The target is a DUF5678 domain-containing protein from Paenibacillaceae.

Target sequence: MSDLRWNEVQERFPNEWVVFEATKAYSKEGQRYIEEMTVIDVFEDSSKALKRYSELHQQAPHREYCFFHTSRPEVVARERYMGIRGPR

Starting nanobody (VHH) binder, numbered sequentially along the chain: QVQLVESGGGLVQAGGSLRLSCAASGFTVSSYTMAWFRRAPGKEREFVAAIRNGGSFTYYTDSVKGRFTISRDHAKNTVSLQMNSLRPEDTAVYYCARRDEGGSLFRPEYYKYWGQGTRVTVSA

Predicted complex (target, then binder):
Amino acid sequence: MSDLRWNEVQERFPNEWVVFEATKAYSKEGQRYIEEMTVIDVFEDSSKALKRYSELHQQAPHREYCFFHTSRPEVVARERYMGIRGPR
Amino acid sequence: QVQLVESGGGLVQAGGSLRLSCAASGFTVSSYTMAWFRRAPGKEREFVAAIRNGGSFTYYTDSVKGRFTISRDHAKNTVSLQMNSLRPEDTAVYYCARRDEGGSLFRPEYYKYWGQGTRVTVSA
């Protein structure tokens, strides 16, 4: 799947939990801003998205895997809690 | 008992069109996200398209966008895949599947309910 910006992910997969790898991101003032990402998987249920994320992270902890619900307007997180974001 | 039965496959020349149909019994198709997957010779099943439960929102893999259209007929309890501008690389067995509650959209291993498949062959 091509790299996408968050608004494109939201348009493609509304009301879904998206597991992705950040492909373009930066940090500022303790926050991680994700500009582009590659979608890996899409789930209706947060617990299944978490399970998928955990499997990916365990196998490759250096890669920047995350999952967020597409109801969130932005993919920004405190750097030490990166990976899990739920619906607003 | 949940059952899915595909039909409409066949042989078609490149550039042509086919319409696949999936008849569902044992459940209401509008209550679930319904998907089409395909398996090309020697390859794994891959996601093609889906139509969301409760509405008309659709998902497509990049290689079929603009060429394929998924739709649902509530009265007939069917899901269809209109395939236009067919290419030889679209040659595959096409499967209808029902998304499991809470499940992955893309991963076939998260789908419990499948049709038998219908073969589509696109000649050059």

All structures and binding outcomes here are computational predictions, and none has been measured.

## R52M

The binder's R52, in CDR2, forms a salt bridge with target E16, rests against P14 and hydrogen-bonds to its backbone. True or false: the R52M mutant is predicted to outperform the current lead, the starting design.

Result: False, it is predicted to fare far worse. No reliable bound arrangement emerges. Methionine is long but uncharged, which suggests that arginine's polar tip is what matters.

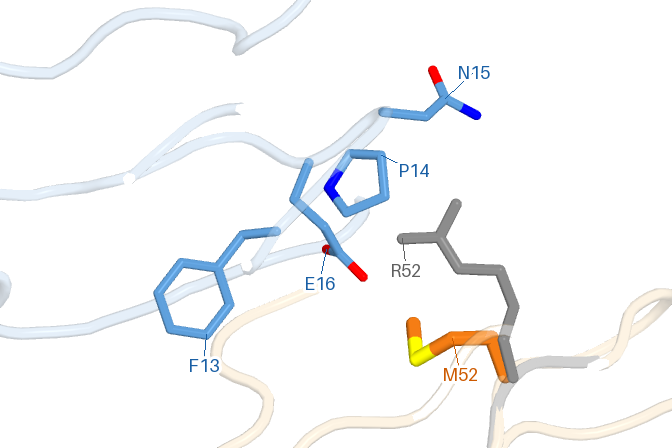
R52M laid onto the earlier design's pose, with the old side chain gray, the new one orange and target F13, P14, N15 and E16 blue. Each close-up shows one of several predicted models, with close polar atoms joined by dashes; the discussion ignores those that don't recur across predictions.

## R99V

In CDR3, the binder's R99 makes salt bridges with target E16 and E44 and lies against the latter. How is binding affected by R99V?

Result: Very negatively, by prediction. The mutant cannot be placed on the target with confidence, probably because a short, nonpolar valine offers these glutamates no partner.

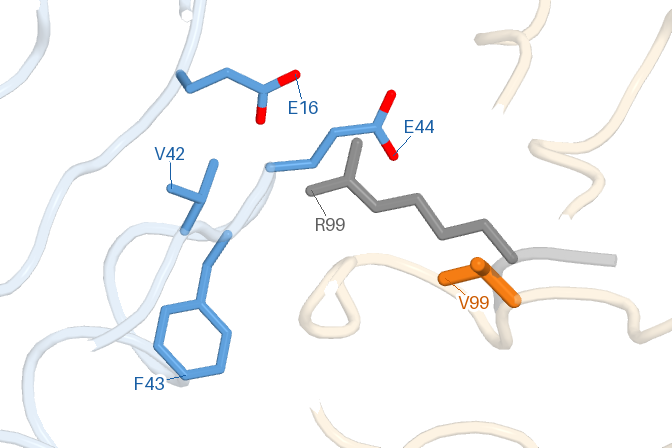
R99V beside target E16, V42, F43 and E44.

## G103V

The binder's G103, in CDR3, shares a backbone hydrogen bond with target E44. Imagine the current lead with only G103V changed. How would its affinity compare?

Result: Predicted affinity is much lower. Valine only grazes target V42, F43 and E44, and binder G102 loses its backbone bond to target D45. A branched side chain may distort this closely fitted loop.

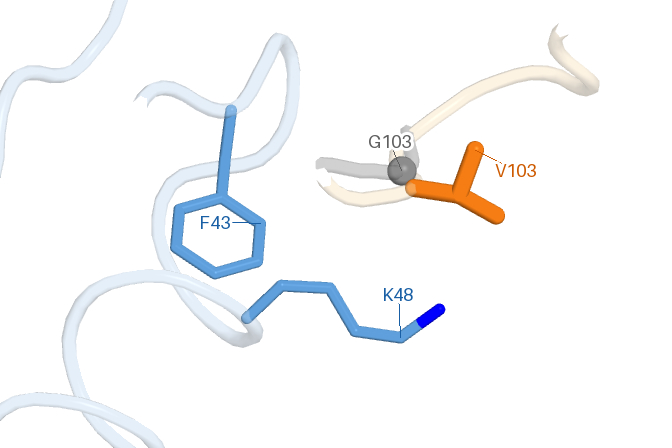
G103V with target F43 and K48.

## F106L

The binder's F106, in CDR3, sits against target M1, F13 and V42. True or false: F106L would beat the current lead in predicted binding.

Result: False, the two roughly tie, and F106 stays. Leucine gives up target M1 but still meets F13 and V42, while binder R52 shifts from target P14 toward N15 and E44. A smaller hydrophobic side chain seems sufficient here.

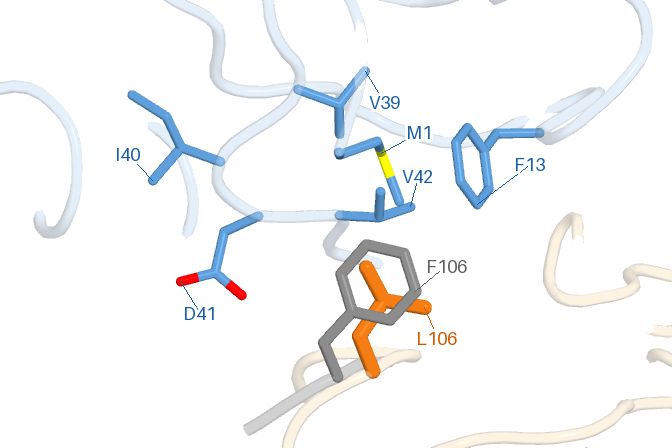
F106L among target residues including M1, F13, D41 and V42.

## F57V

In CDR2, the binder's F57 leans on target R12 and P14. What does F57V do to binding?

Result: Very little, by prediction, so the current lead stands. Valine touches target P14 but not R12, and binder F106 picks up contact with target D41. The aromatic ring appears dispensable.

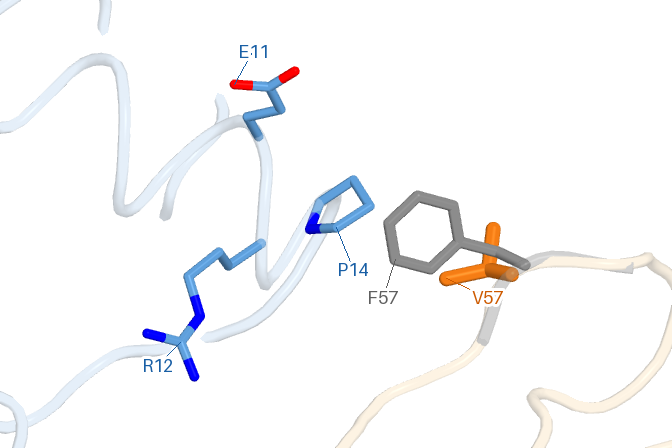
F57V near target E11, R12 and P14.

## F57K

Suppose the same binder ring, lying against target R12 and P14, is replaced through F57K. How would affinity compare with the current lead's?

Result: It is expected to be far lower. Lysine still reaches P14, but binder R52 stops packing there, and binder G102 loses its bond to target D45. Since valine gave up target R12 harmlessly, the likelier problem is a positive charge near that arginine.

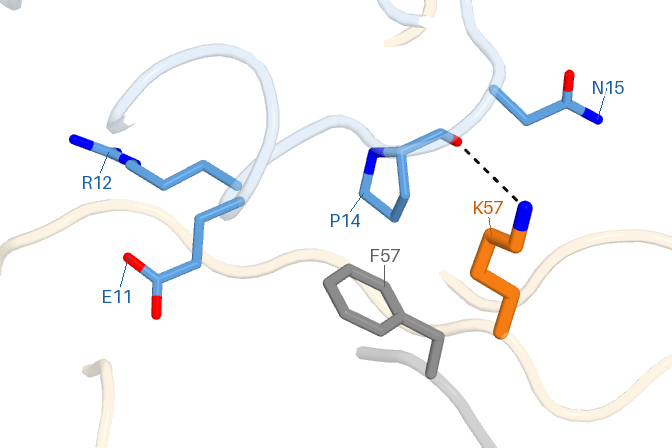
F57K with target E11, R12, P14 and N15.

## Y59L

The binder's Y59, in CDR2, contacts target R12 and F13 and hydrogen-bonds to E16. True or false: Y59L is predicted to bind better than the current lead.

Result: False, it is predicted to bind much less well. Leucine retains only target F13, and binder F57 also slips off target R12. Tyrosine's broad ring and hydroxyl may both contribute, and this mutation removes them together.

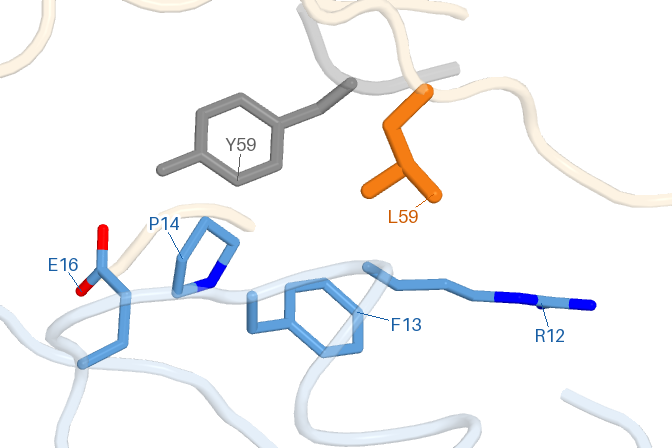
Y59L beside target R12, F13, P14 and E16.

## G103S

The binder's G103 meets target E44 backbone to backbone. How does binding respond to G103S?

Result: Predicted binding falls sharply, and the model settles on no convincing complex. With small, polar serine failing as valine did, the loop probably needs glycine's compactness or its unusual backbone freedom.

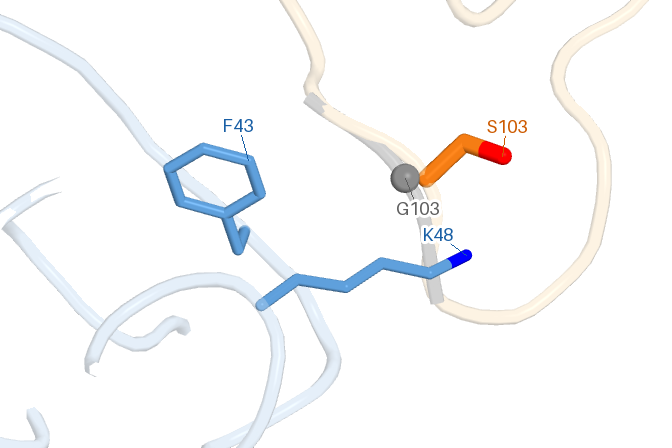
G103S near target F43 and K48.

## R99L

Picture a mutant differing from the current lead only by R99L, which replaces the binder arginine paired with target E16 and E44. Where would its affinity stand?

Result: Far lower, as computed, with no dependable pose to inspect. Leucine's extra bulk over valine brings no rescue, which points to the missing charge and hydrogen bonds.

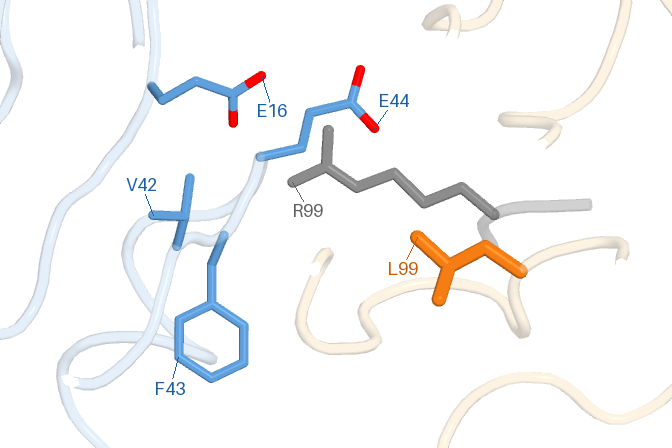
R99L with target E16, V42, F43 and E44.

## R107S

The binder's R107, in CDR3, lies against target D41 in a salt bridge and is also close to the target's own R52. True or false: R107S would outperform the current lead.

Result: True, predicted binding improves, and this mutant becomes the current lead. Serine hydrogen-bonds to target D41, and binder F106 gains packing and a backbone hydrogen bond there while leaving target V42. Binder Y59 and D62 lose their polar links to target E16 and R12, respectively. Relief of repulsion from target R52 may help outweigh those losses.

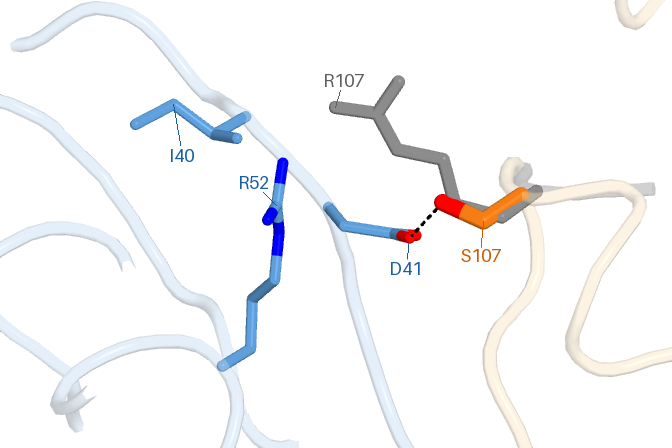
R107S beside target I40, D41 and R52.

## G102N

In CDR3, the backbone of binder G102 hydrogen-bonds to target E44 and to the backbone of D45. How is binding affected by adding G102N to the current lead, which now carries R107S?

Result: The predicted effect is strongly negative, and the mutant's placement is uncertain. Asparagine may disfavor the loop shape that presents those backbone groups.

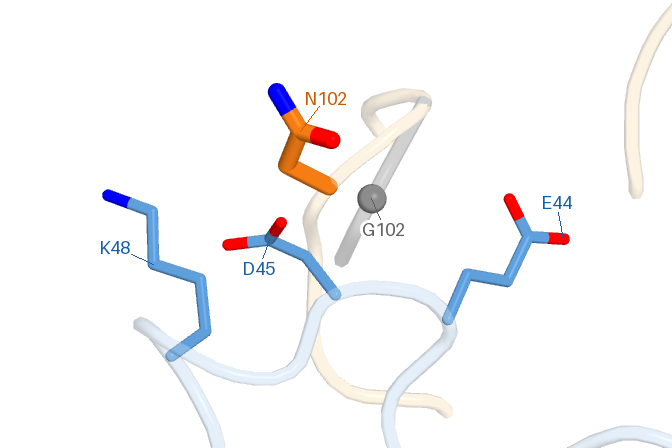
G102N with target E44, D45 and K48.

## G102Q

Imagine instead G102Q, at the same binder glycine that holds target E44 and D45. How would affinity compare with the current lead's?

Result: Modelled affinity is much lower, and no trustworthy pose is found. A longer, more flexible amide also fails, suggesting that a side chain is hard to accommodate here.

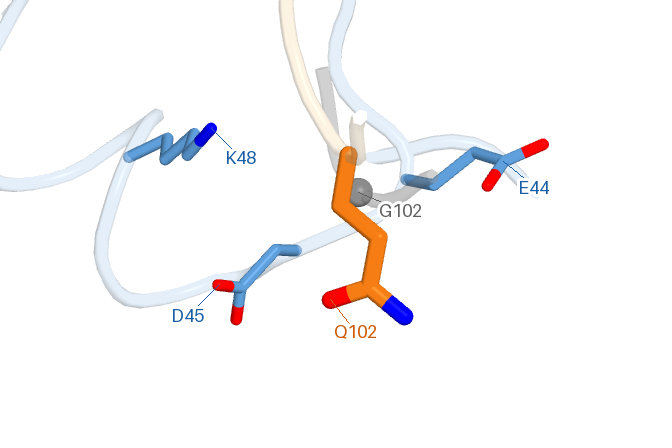
G102Q near target E44, D45 and K48.

## R99E

R99E reverses the charge of the binder residue that pairs with target E16 and E44. True or false: this mutant would surpass the current lead.

Result: False, it is predicted to fall far behind. Glutamate makes no lasting target contact, binder R52 lets go of target P14, and binder G102 loses its bond to target E44. Some contacts form elsewhere, but repulsion among the acidic side chains probably dominates.

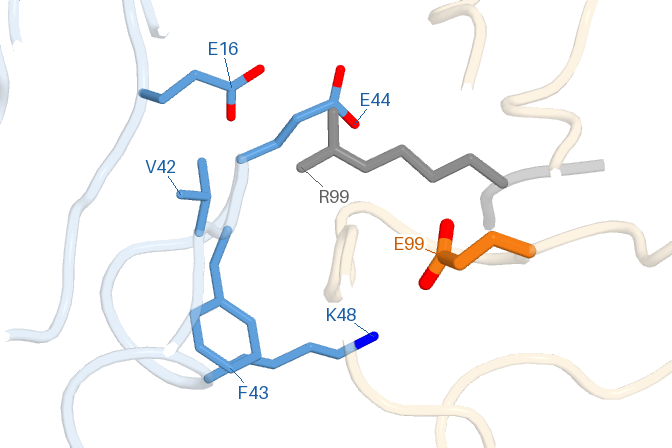
R99E with target E16, V42, F43, E44 and K48.

## L105T

The binder's L105, in CDR3, nestles against target F13 and V42 and pairs with the V42 backbone. What happens to binding with L105T?

Result: It is predicted to weaken greatly. Threonine keeps the V42 contacts and adds a backbone hydrogen bond to target D41, but misses F13. Binder R52 stops packing against target P14, and binder G102 loses its bond to target D45. A shorter, polar side chain may seat the loop poorly on this hydrophobic patch.

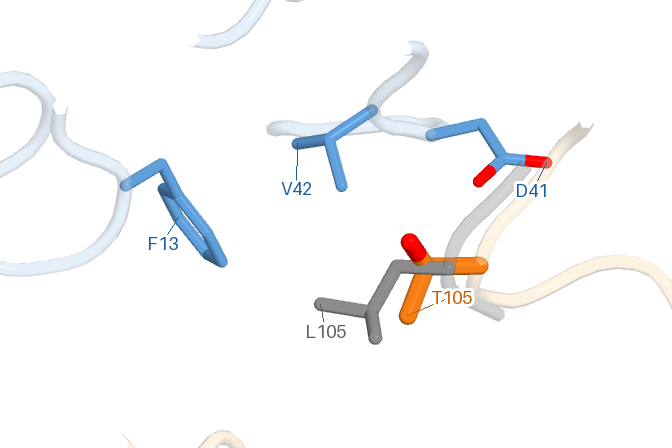
L105T beside target F13, D41 and V42.

## R99L in the R107S background

With R107S in place, binder R99 still bridges target E16 and E44. Consider a version of the current lead that differs only by R99L. How would its affinity compare?

Result: Predicted affinity is again far lower, with no well-defined complex. The mutation at binder position 107 apparently cannot make up for these salt bridges.

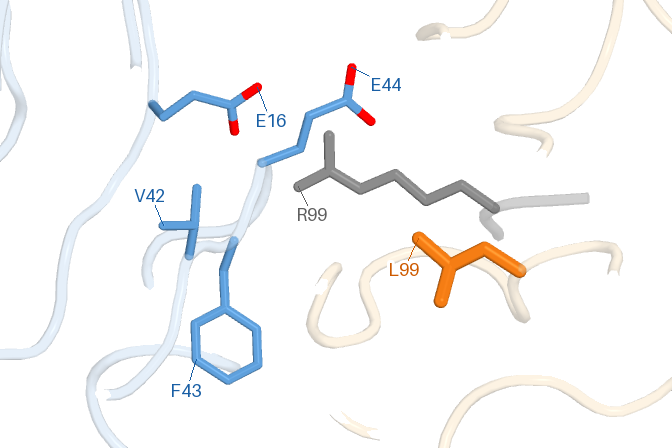
R99L near target E16, V42, F43 and E44.

## S104G

The binder's S104, in CDR3, hydrogen-bonds to target D41 and touches F43. True or false: S104G would outperform the current lead.

Result: True, it is predicted to bind better, and S104G joins R107S in the current lead. Glycine only brushes target D41, V42 and F43. Binder Y59 regains its bond to target E16, while binder S107 loses its bond to target D41, and binder R52 and L105 stop packing against target P14 and F13, respectively. These contacts do not explain the gain; perhaps glycine eases strain in the loop.

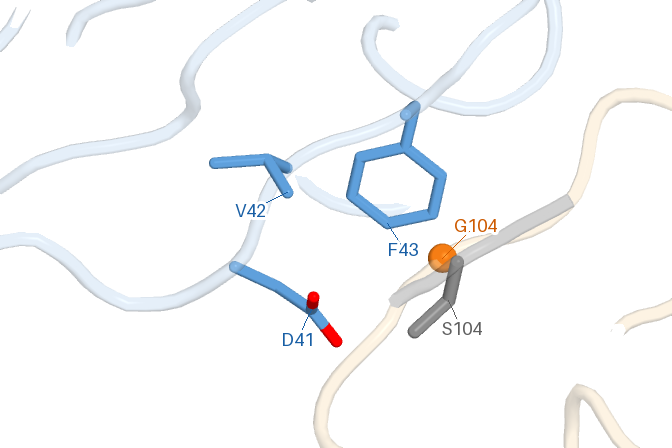
S104G with target D41, V42 and F43.

## R99L in the S104G and R107S background

Binder R99 now hydrogen-bonds to the backbone of target V42 as well as pairing with E16 and E44. How does R99L affect binding here?

Result: Negatively, by prediction, though less severely than before, and R99 stays. Leucine finds no stable partner. Binder R52 forms a salt bridge with target E44 and gives up its bonds to the P14 and N15 backbone, perhaps partly standing in for the lost arginine.

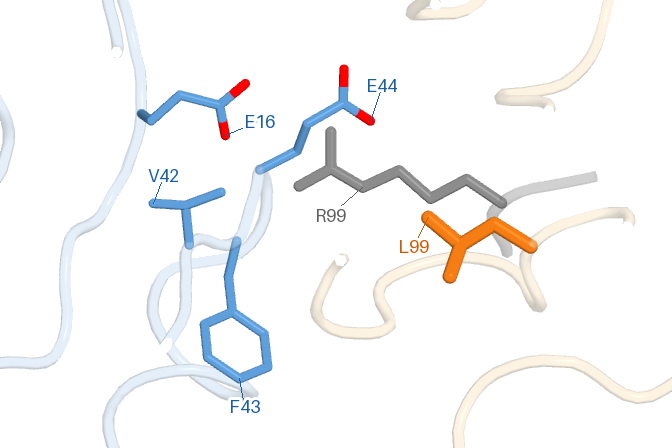
R99L beside target E16, V42, F43 and E44.

## Which design ranks highest?

The best design carries S104G and R107S. It is predicted to bind far better than the start, with a confidently modelled interface.

Final sequence: QVQLVESGGGLVQAGGSLRLSCAASGFTVSSYTMAWFRRAPGKEREFVAAIRNGGSFTYYTDSVKGRFTISRDHAKNTVSLQMNSLRPEDTAVYYCARRDEGGGLFSPEYYKYWGQGTRVTVSA

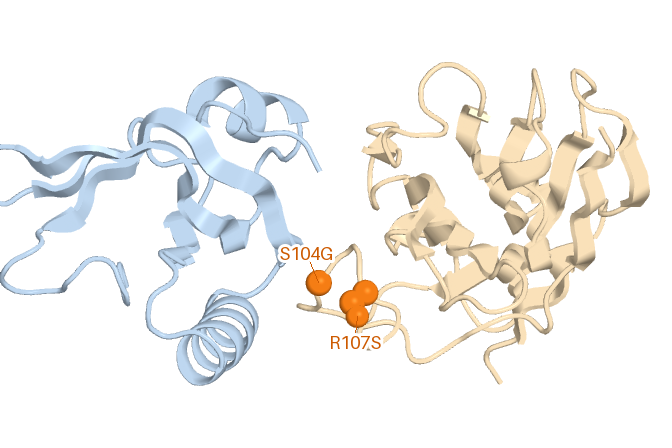
The final complex, with the target pale blue, the binder pale orange and the side chains that differ from the start as orange spheres.

## What does this target want from a binder?

The predictions favor arginines at binder positions 52 and 99, facing the acidic patch of target E16 and E44. They also favor a CDR3 that binds target D41 through D45 largely by its backbone, with glycines at binder positions 102, 103 and 104. Leucine suits position 105, against target V42, and tyrosine suits 59, by target F13 and E16. At 107, serine is preferred to an arginine that sits near the target's R52. Binder positions 57 and 106 are more forgiving, accepting valine and leucine, respectively, in place of phenylalanine.

The predictions argue against nonpolar replacements at binder 52 or 99, an acid at 99, side chains at 102 or 103, leucine at 59, threonine at 105, and a positive charge at 57 beside target R12.